# Side-chain swaps in a minibinder against a Solirubrobacter anti-sigma factor antagonist

The binder covers a mostly nonpolar patch on the anti-sigma factor antagonist from Solirubrobacter. The patch is formed by helices and neighboring loops, with arginines and acidic residues around it. All structures and outcomes here are computed, and no experiment supports them.

Target sequence: MAAIERFSTASRRIGETTHIEVHGELDCSTVPWLEGRMDAVLHDGHGPVVLDLSDLRFMDVSGLRLAVRLKARAQLHGVDLSLMEGPAPVERVFELTGMRPYVPRTARR

Starting binder: MPDDEKEELKKEFKFLEELKEDVYVRFKSRINNDGGDSGISEAVLKEIEEFFEISIERLRRRFKEIVEKR

The two are predicted to dock like this:
């Protein structure tokens, strides 16, 4: 496989929901590709979006950081963004910090 | 611009360090509240530590690539 196959996305529309499937590795080198793709999807703003991370071979903190930012951007665009299962360490971090409905340790005042 | 990418990586390092601190604080708080039988908890902590170590390694490698490509 060529080096550009480190990262890819596929999209499908299921009813009103857009599913974005992510494949390969999500790290600081590939995050910009997903960010660009998701910016376009969120800008079009046509109903709920599911970001499916369950098929990733690898995801690190850079990928986690992007997921958090995308949820905030979706809210600004009035788009309901849901994340499907990432790798186990990511899910453990989400569980411990509550980040799925909440940003990491920010000034809550 | 390479300067823009370098600045984004600095933000990523900061996010990583803050998240790591938050996770450790919350993990210790949960162990203390649950009465401290931590056999399974230590395996989970090790998995999380490896996740952060791998993440740091990838960020450092990317930063070096950007600096050396100038």
């Amino acid at each position: 496989m060529a080096a550009i196959e480190r990262f890819s996305t596929a999209s499908r529309r299921i009813g009103e929901t857009t599913h974005i499937e992510v494949h390969g590795e999500l790290d600081c080198s590939t995050v910009p590709w997903l960010e660009g793709r998701m910016d376009a999807v969120l800008h079009d703003g046509h109903g709920p979006v599911v970001l499916d991370l369950s098929d990733l071979r690898f995801m690190d903190v850079s990928g986690l950081r992007l997921a958090v930012r995308l949820k905030a951007r979706a809210q600004l665009h009035g788009v309901d963004l849901s994340l499907m299962e990432g790798p186990a360490p990511v899910e453990r971090v989400f569980e411990l910090t509550g980040m799925r409905p909440y940003v990491p340790r920010t000034a809550r005042r | 611009m390479p300067d823009d990418e370098k600045e984004e990586l600095k933000k990523e390092f900061k996010f990583l360090e803050e998240l790591k601190e938050d996770v450790y604080v919350r993990f210790k708080s949960r162990i203390n509240n649950d009465g401290g039988d931590s056999g399974i908890s230590e395996a989970v902590l090790k998995e999380i530590e490896e996740f952060f170590e791998i993440s740091i390694e990838r960020l450092r490698r990317r930063f070096k690539e950007i600096v050396e490509k100038r």

The 70-residue binder lays two helices across the patch. In the first, F15, L16, L19 and V23 cover target V61, L64 and V93, while E8 pairs with target R65 and R69. In the second, F51 sits among target V61, L64 and V93, E47 pairs with target R92, and R58 pairs with target E25 and D27.

All swaps are in the binder. Each variant is built on and compared with the reference, the best design so far, which is initially the starting binder.

## 1. K11A/V23Q/L59I

K11A/V23Q/L59I scores far below the reference and yields no reliable model of the complex. In the reference, binder K11 grazes target R65, V23 rests on target V93, and L59 on target C28. Putting a polar glutamine against a valine may be costly, but the three swaps cannot be separated.

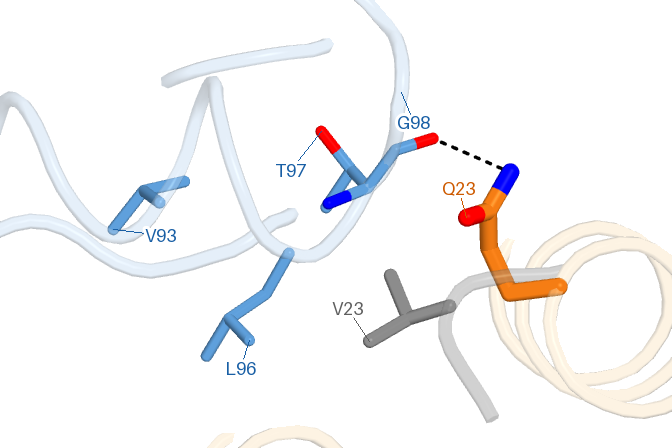
V23Q is shown near target V93, L96 and T97, with the old side chain in gray, the new one in orange and target residues in blue. Dashes in these pictures mark polar contacts in a single prediction; the text counts only contacts that most of the models share.

## 2. E12D/V23Q

This pair is predicted to diminish binding. Binder D12 keeps the hydrogen bond to target S62 and adds a salt bridge to target R65. Q23, however, leaves target V93 and only brushes L96 and T97. Binder L19 also loses target L64 and V93, and R26 loses target T97. Weaker nonpolar packing along the first helix plausibly outweighs the new charge pair.

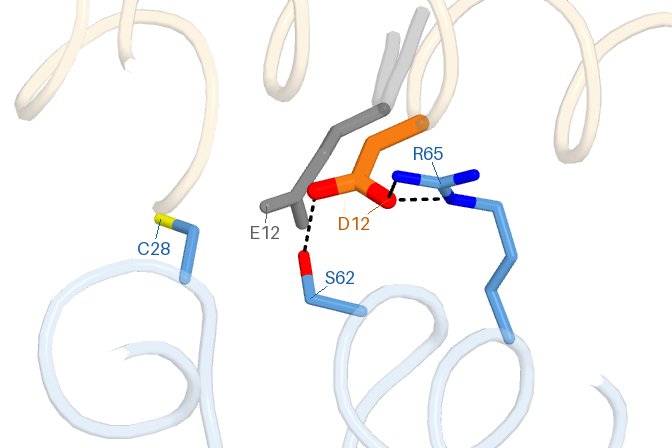
E12D is shown with target C28, S62 and R65.

## 3. M1S/F51L

M1S/F51L scores above the reference. Binder position 1 has no lasting target contact as either residue. F51 touches target D60, V61, L64, P89, V90 and V93, whereas L51 keeps V61 and V93 and reaches L96. Binder L19 and V23 gain target T97, although F15 loses target V61 and both F15 and L19 lose target L64.

The smaller leucine may let the helices settle differently on the patch. Its location makes it the likelier cause, though it is not tested alone. Both swaps enter the reference.

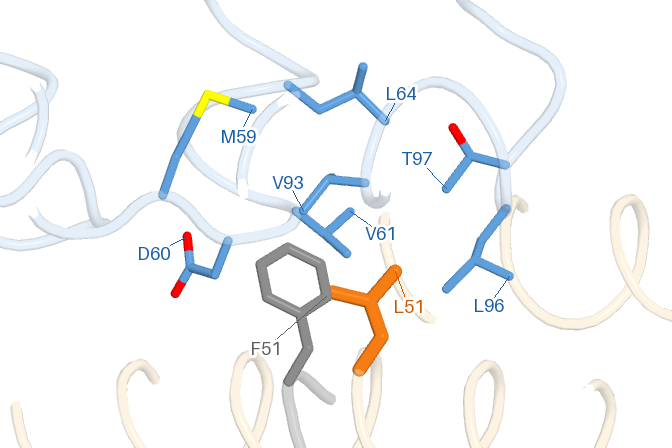
F51L is shown among target V61, L64, V93 and L96.

## 4. E12D/R30K/I40E

Together, these swaps are predicted to boost binding. Binder D12 gives up target S62 but forms a salt bridge with target R65, suggesting that the shorter acid is well placed for this arginine. Binder L9 gains target C28, and F15 regains target V61.

Binder positions 30 and 40 make no stable target contact before or after, though indirect effects remain possible. All three swaps are carried forward. The contrast with variant 2 shows that one swap can appear in both a gain and a loss, depending on its background.

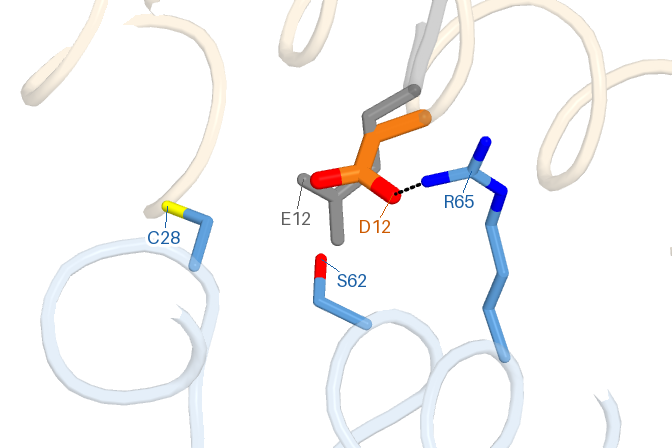
E12D is shown beside target C28, S62 and R65.

## 5. A43Q/I48K/S55T

This variant falls far below the reference. Binder position 43 stays off the target, and T55 reproduces the serine's packing on target D60 and V61 and its hydrogen bond to the V61 backbone. K48 still touches target L96 and adds a hydrogen bond to its backbone. The contacts show no obvious loss, but replacing isoleucine with a charged side chain beside a leucine may be unfavorable.

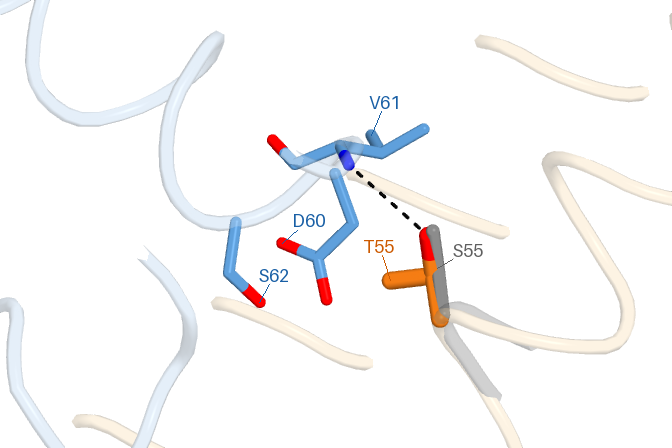
S55T is shown with target D60, V61 and S62.

## 6. I48K/I54T/S55T

A large drop in binding is predicted for I48K/I54T/S55T. Binder K48 and T55 behave as in variant 5. T54 stays on target F58 but offers the ring less nonpolar surface than isoleucine does. Binder R26 also loses its hydrogen bond to the backbone of target T97. Two hydrophobic contact residues become more polar at once, and either could contribute.

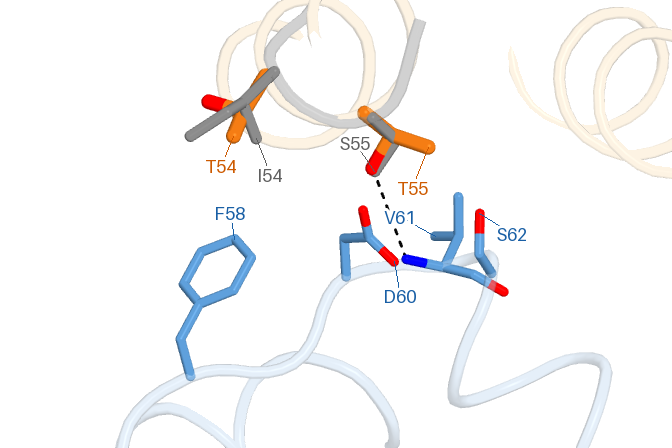
I54T and S55T are shown with target F58, D60, V61 and S62.

## 7. E8M/S55T

E8M/S55T scores below the reference. Methionine cannot replace the salt bridge from binder E8 to target R65, and it makes no lasting contact of its own. Binder L9, F15 and L19 lose target C28, V61 and T97, respectively. Since T55 preserves the serine's contacts, the missing charge pair is the more likely explanation.

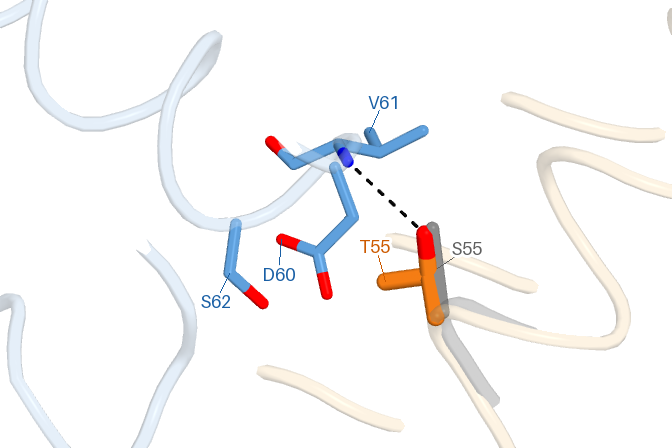
S55T is shown next to target D60, V61 and S62.

## 8. V23Q/I48K/S55T

This combination is predicted to diminish binding sharply. Binder Q23 trades the valine's packing on target T97 for a hydrogen bond to that residue's backbone, while binder R26 loses its own bond there. K48 remains against target L96, and T55 keeps the usual contacts. Polar side chains at binder positions 23 and 48 appear to be poor substitutes for the branched hydrophobic ones.

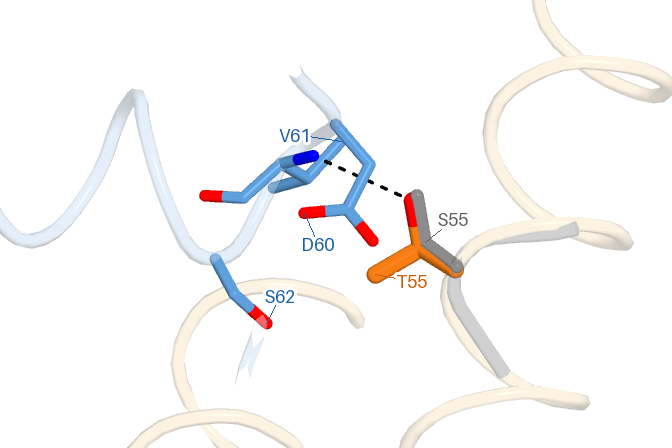
S55T is shown against target D60, V61 and S62.

## 9. D12Q/F52Q

D12Q/F52Q scores well below the reference, by a wide margin, and cannot be placed on the target with confidence. The swaps remove the charge that binder D12 presents to target R65 and the ring that F52 sets against target V61. Either loss could unsettle the interface.

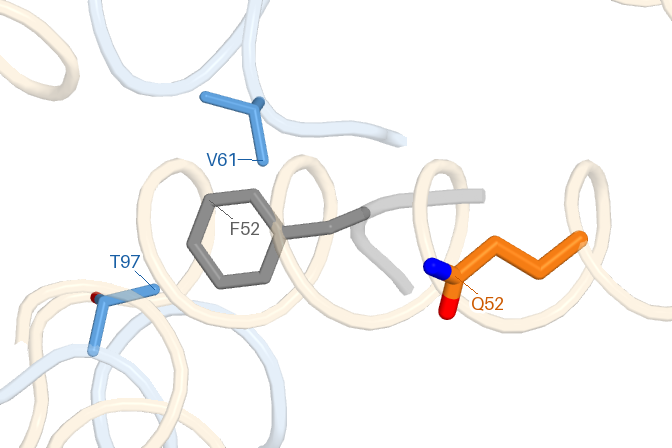
F52Q is shown near target V61 and T97, with the variant laid onto the reference pose.

## 10. S38T/S55T

Predicted binding is essentially unchanged by S38T/S55T, and the reference is retained. Binder position 38 lies in a loop, clear of the target. T55 again packs on target D60 and V61 and keeps the backbone hydrogen bond, while binder L51 picks up target D60. Threonine therefore seems tolerated, which points to the accompanying swaps in variants 5 to 8, particularly the recurring I48K.

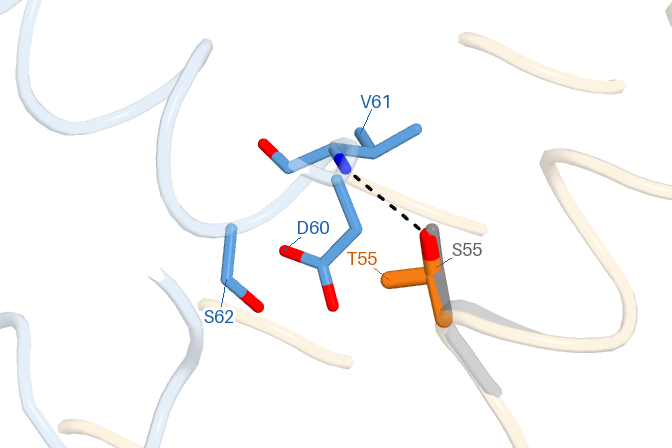
S55T is shown alongside target D60, V61 and S62.

## 11. S55W/R62H

These swaps are predicted to diminish binding. Binder W55 extends to target L64, V93 and T97 but lacks the hydrogen bond to the target V61 backbone. Binder L51 loses target V61 and L96, as though displaced by the indole, and R26 loses its bond to target T97. Binder H62 keeps target C28 but not S29. The wider reach of tryptophan, and new first-helix contacts with target S62 and R65, apparently do not compensate.

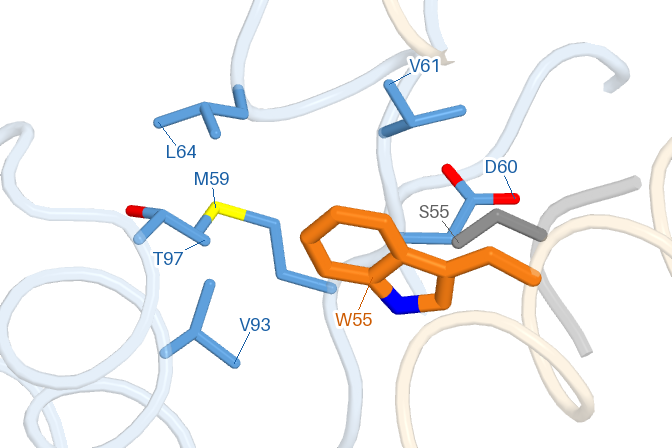
S55W is shown among target D60, V61, L64, V93 and T97.

## 12. F15M/L16P/E65G

The variant scores far below the reference, with no dependable bound pose. In the reference, binder F15 and L16 both cover target V61, and F15 also lies on target R65. Binder E65 has no stable target contact. Proline interrupts helical hydrogen bonding and glycine adds flexibility, so damage to the binder's helices may compound any lost packing.

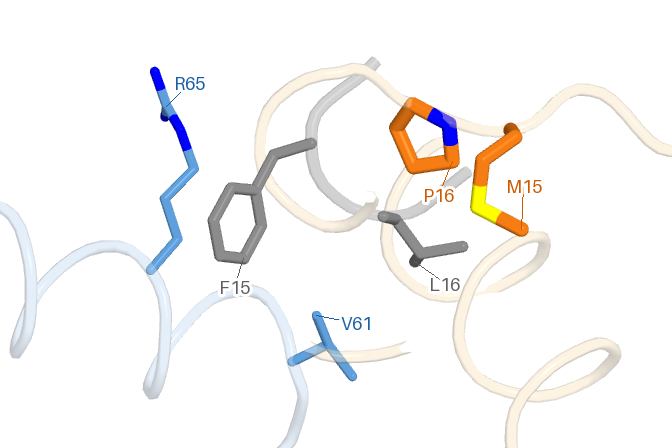
F15M and L16P are shown near target V61 and R65, with the variant superposed on the reference pose.

## 13. V23L/E47Q/R58K

Although chemically conservative, V23L/E47Q/R58K is predicted to diminish binding greatly, and its placement is uncertain. Binder position 23 becomes bulkier beside target T97, and position 47 loses the charge that pairs with target R92. Lysine at binder position 58 stays positive but lacks the broad guanidinium group that bridges target E25 and D27. No single swap can be blamed.

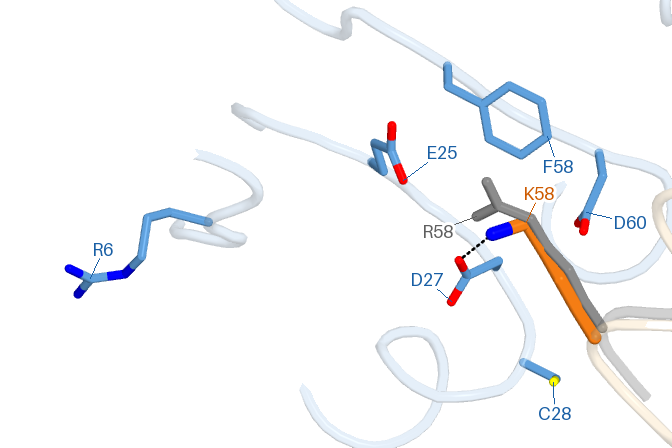
R58K is shown with target R6, E25, D27, F58 and D60.

## 14. S55R/R58F

S55R/R58F lands far below the reference and gives no trustworthy complex. A long arginine replaces the small binder serine next to target D60 and V61, where crowding is plausible. Phenylalanine at binder position 58 might suit target F58, but it cannot form the salt bridges to target E25 and D27.

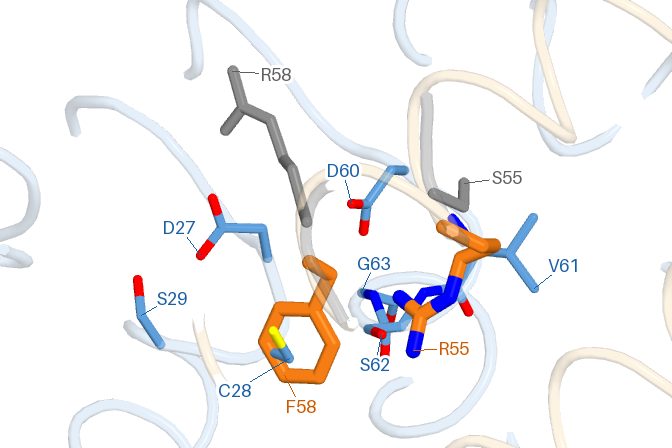
S55R and R58F are shown near target D27, C28, D60 and V61, with the variant laid onto the reference pose.

## 15. K11E/R58N/R62E

Binding is predicted to diminish steeply with these three swaps. Binder N58 hydrogen-bonds to target D60 but loses the salt bridges to target E25 and D27 and the packing on target F58. Relief from the like charge of target R6 seems not to repay this. Binder E62 still touches target C28 and S29, now bringing negative charge toward an acidic loop, and E11 only skims target R65. First-helix contacts also shift, with binder V23 and R26 leaving target T97.

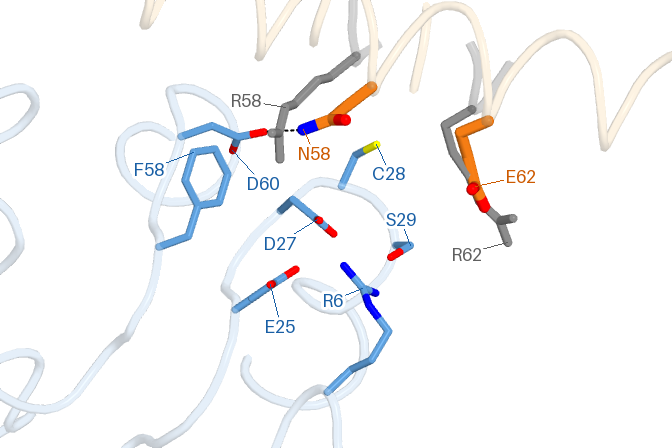
R58N and R62E are shown with target E25, D27, C28, S29, F58 and D60.

## 16. F52Y/S55G

F52Y/S55G scores far below the reference, and no convincing pose emerges. Both binder positions contact target V61 in the reference. Tyrosine adds a hydroxyl that may be hard to accommodate there, while glycine removes the serine side chain and may loosen the helix. Their separate effects are unknown.

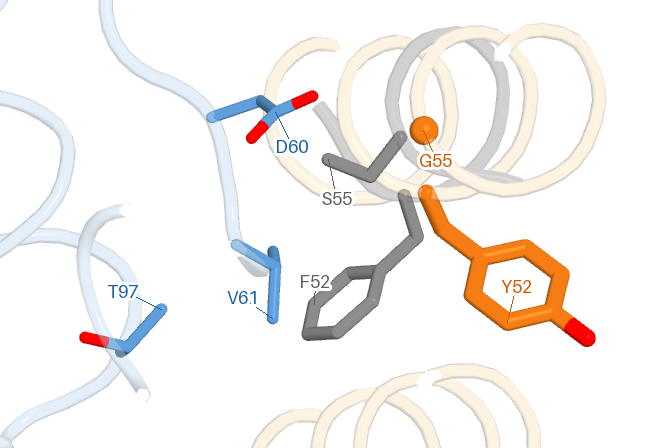
F52Y and S55G are shown near target D60, V61 and T97, with the variant superposed on the reference pose.

## 17. F15M/S38T/L59I

This variant is predicted to diminish binding. Binder M15 keeps target R65 but loses V61, whereas I59 retains target C28 and T38 stays off the target. Binder E8 loses its salt bridge to target R65, and L19 leaves target T97, which F52 now touches. The phenyl ring at position 15 may help seat the first helix, although L59I could also contribute.

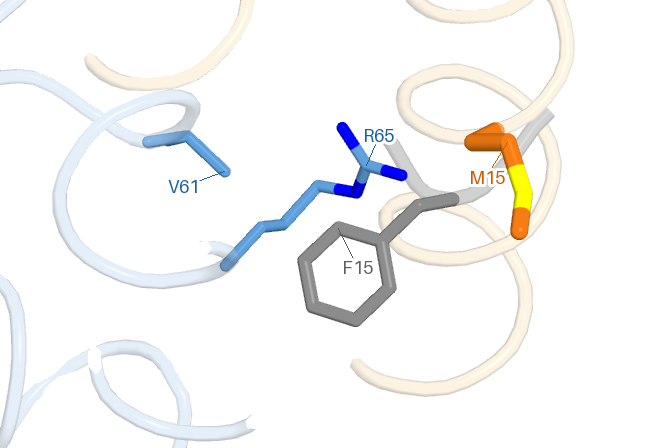
F15M is shown with target V61 and R65.

## The final design and the target's preferences

The best design is variant 4, which carries M1S/E12D/R30K/I40E/F51L relative to the start. It scores above the starting binder, and its interface is modelled with confidence.

Final binder: SPDDEKEELKKDFKFLEELKEDVYVRFKSKINNDGGDSGESEAVLKEIEELFEISIERLRRRFKEIVEKR

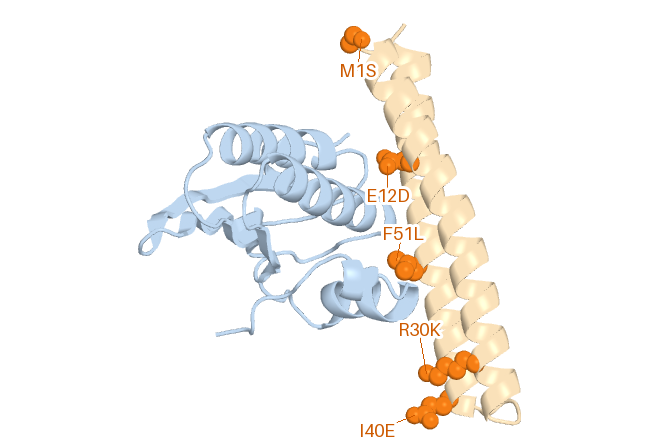
The final complex is shown with the target in pale blue, the binder in pale orange and side chains that differ from the start as orange spheres.

Because swaps come in groups, preferences at single positions are inferences. At the center, the predictions favor nonpolar cover: binder F15, L16 and F52 on target V61, L51 across target V61, V93 and L96, I48 on target L96, and L19 and V23 on target T97. Binder I54 covers target F58, and L9 and L59 cover target C28. Binder position 55 suits a small hydroxyl side chain, serine or threonine, with a hydrogen bond to the target V61 backbone.

Around the edge, the predictions favor complementary charges: acids at binder positions 8 and 12 for target R65, glutamate at 47 for target R92, and arginine at 58 for target E25 and D27. They disfavor removing those charges, placing polar residues at binder positions 23, 48 or 52, adding bulk at 55, and putting proline or glycine into the helices.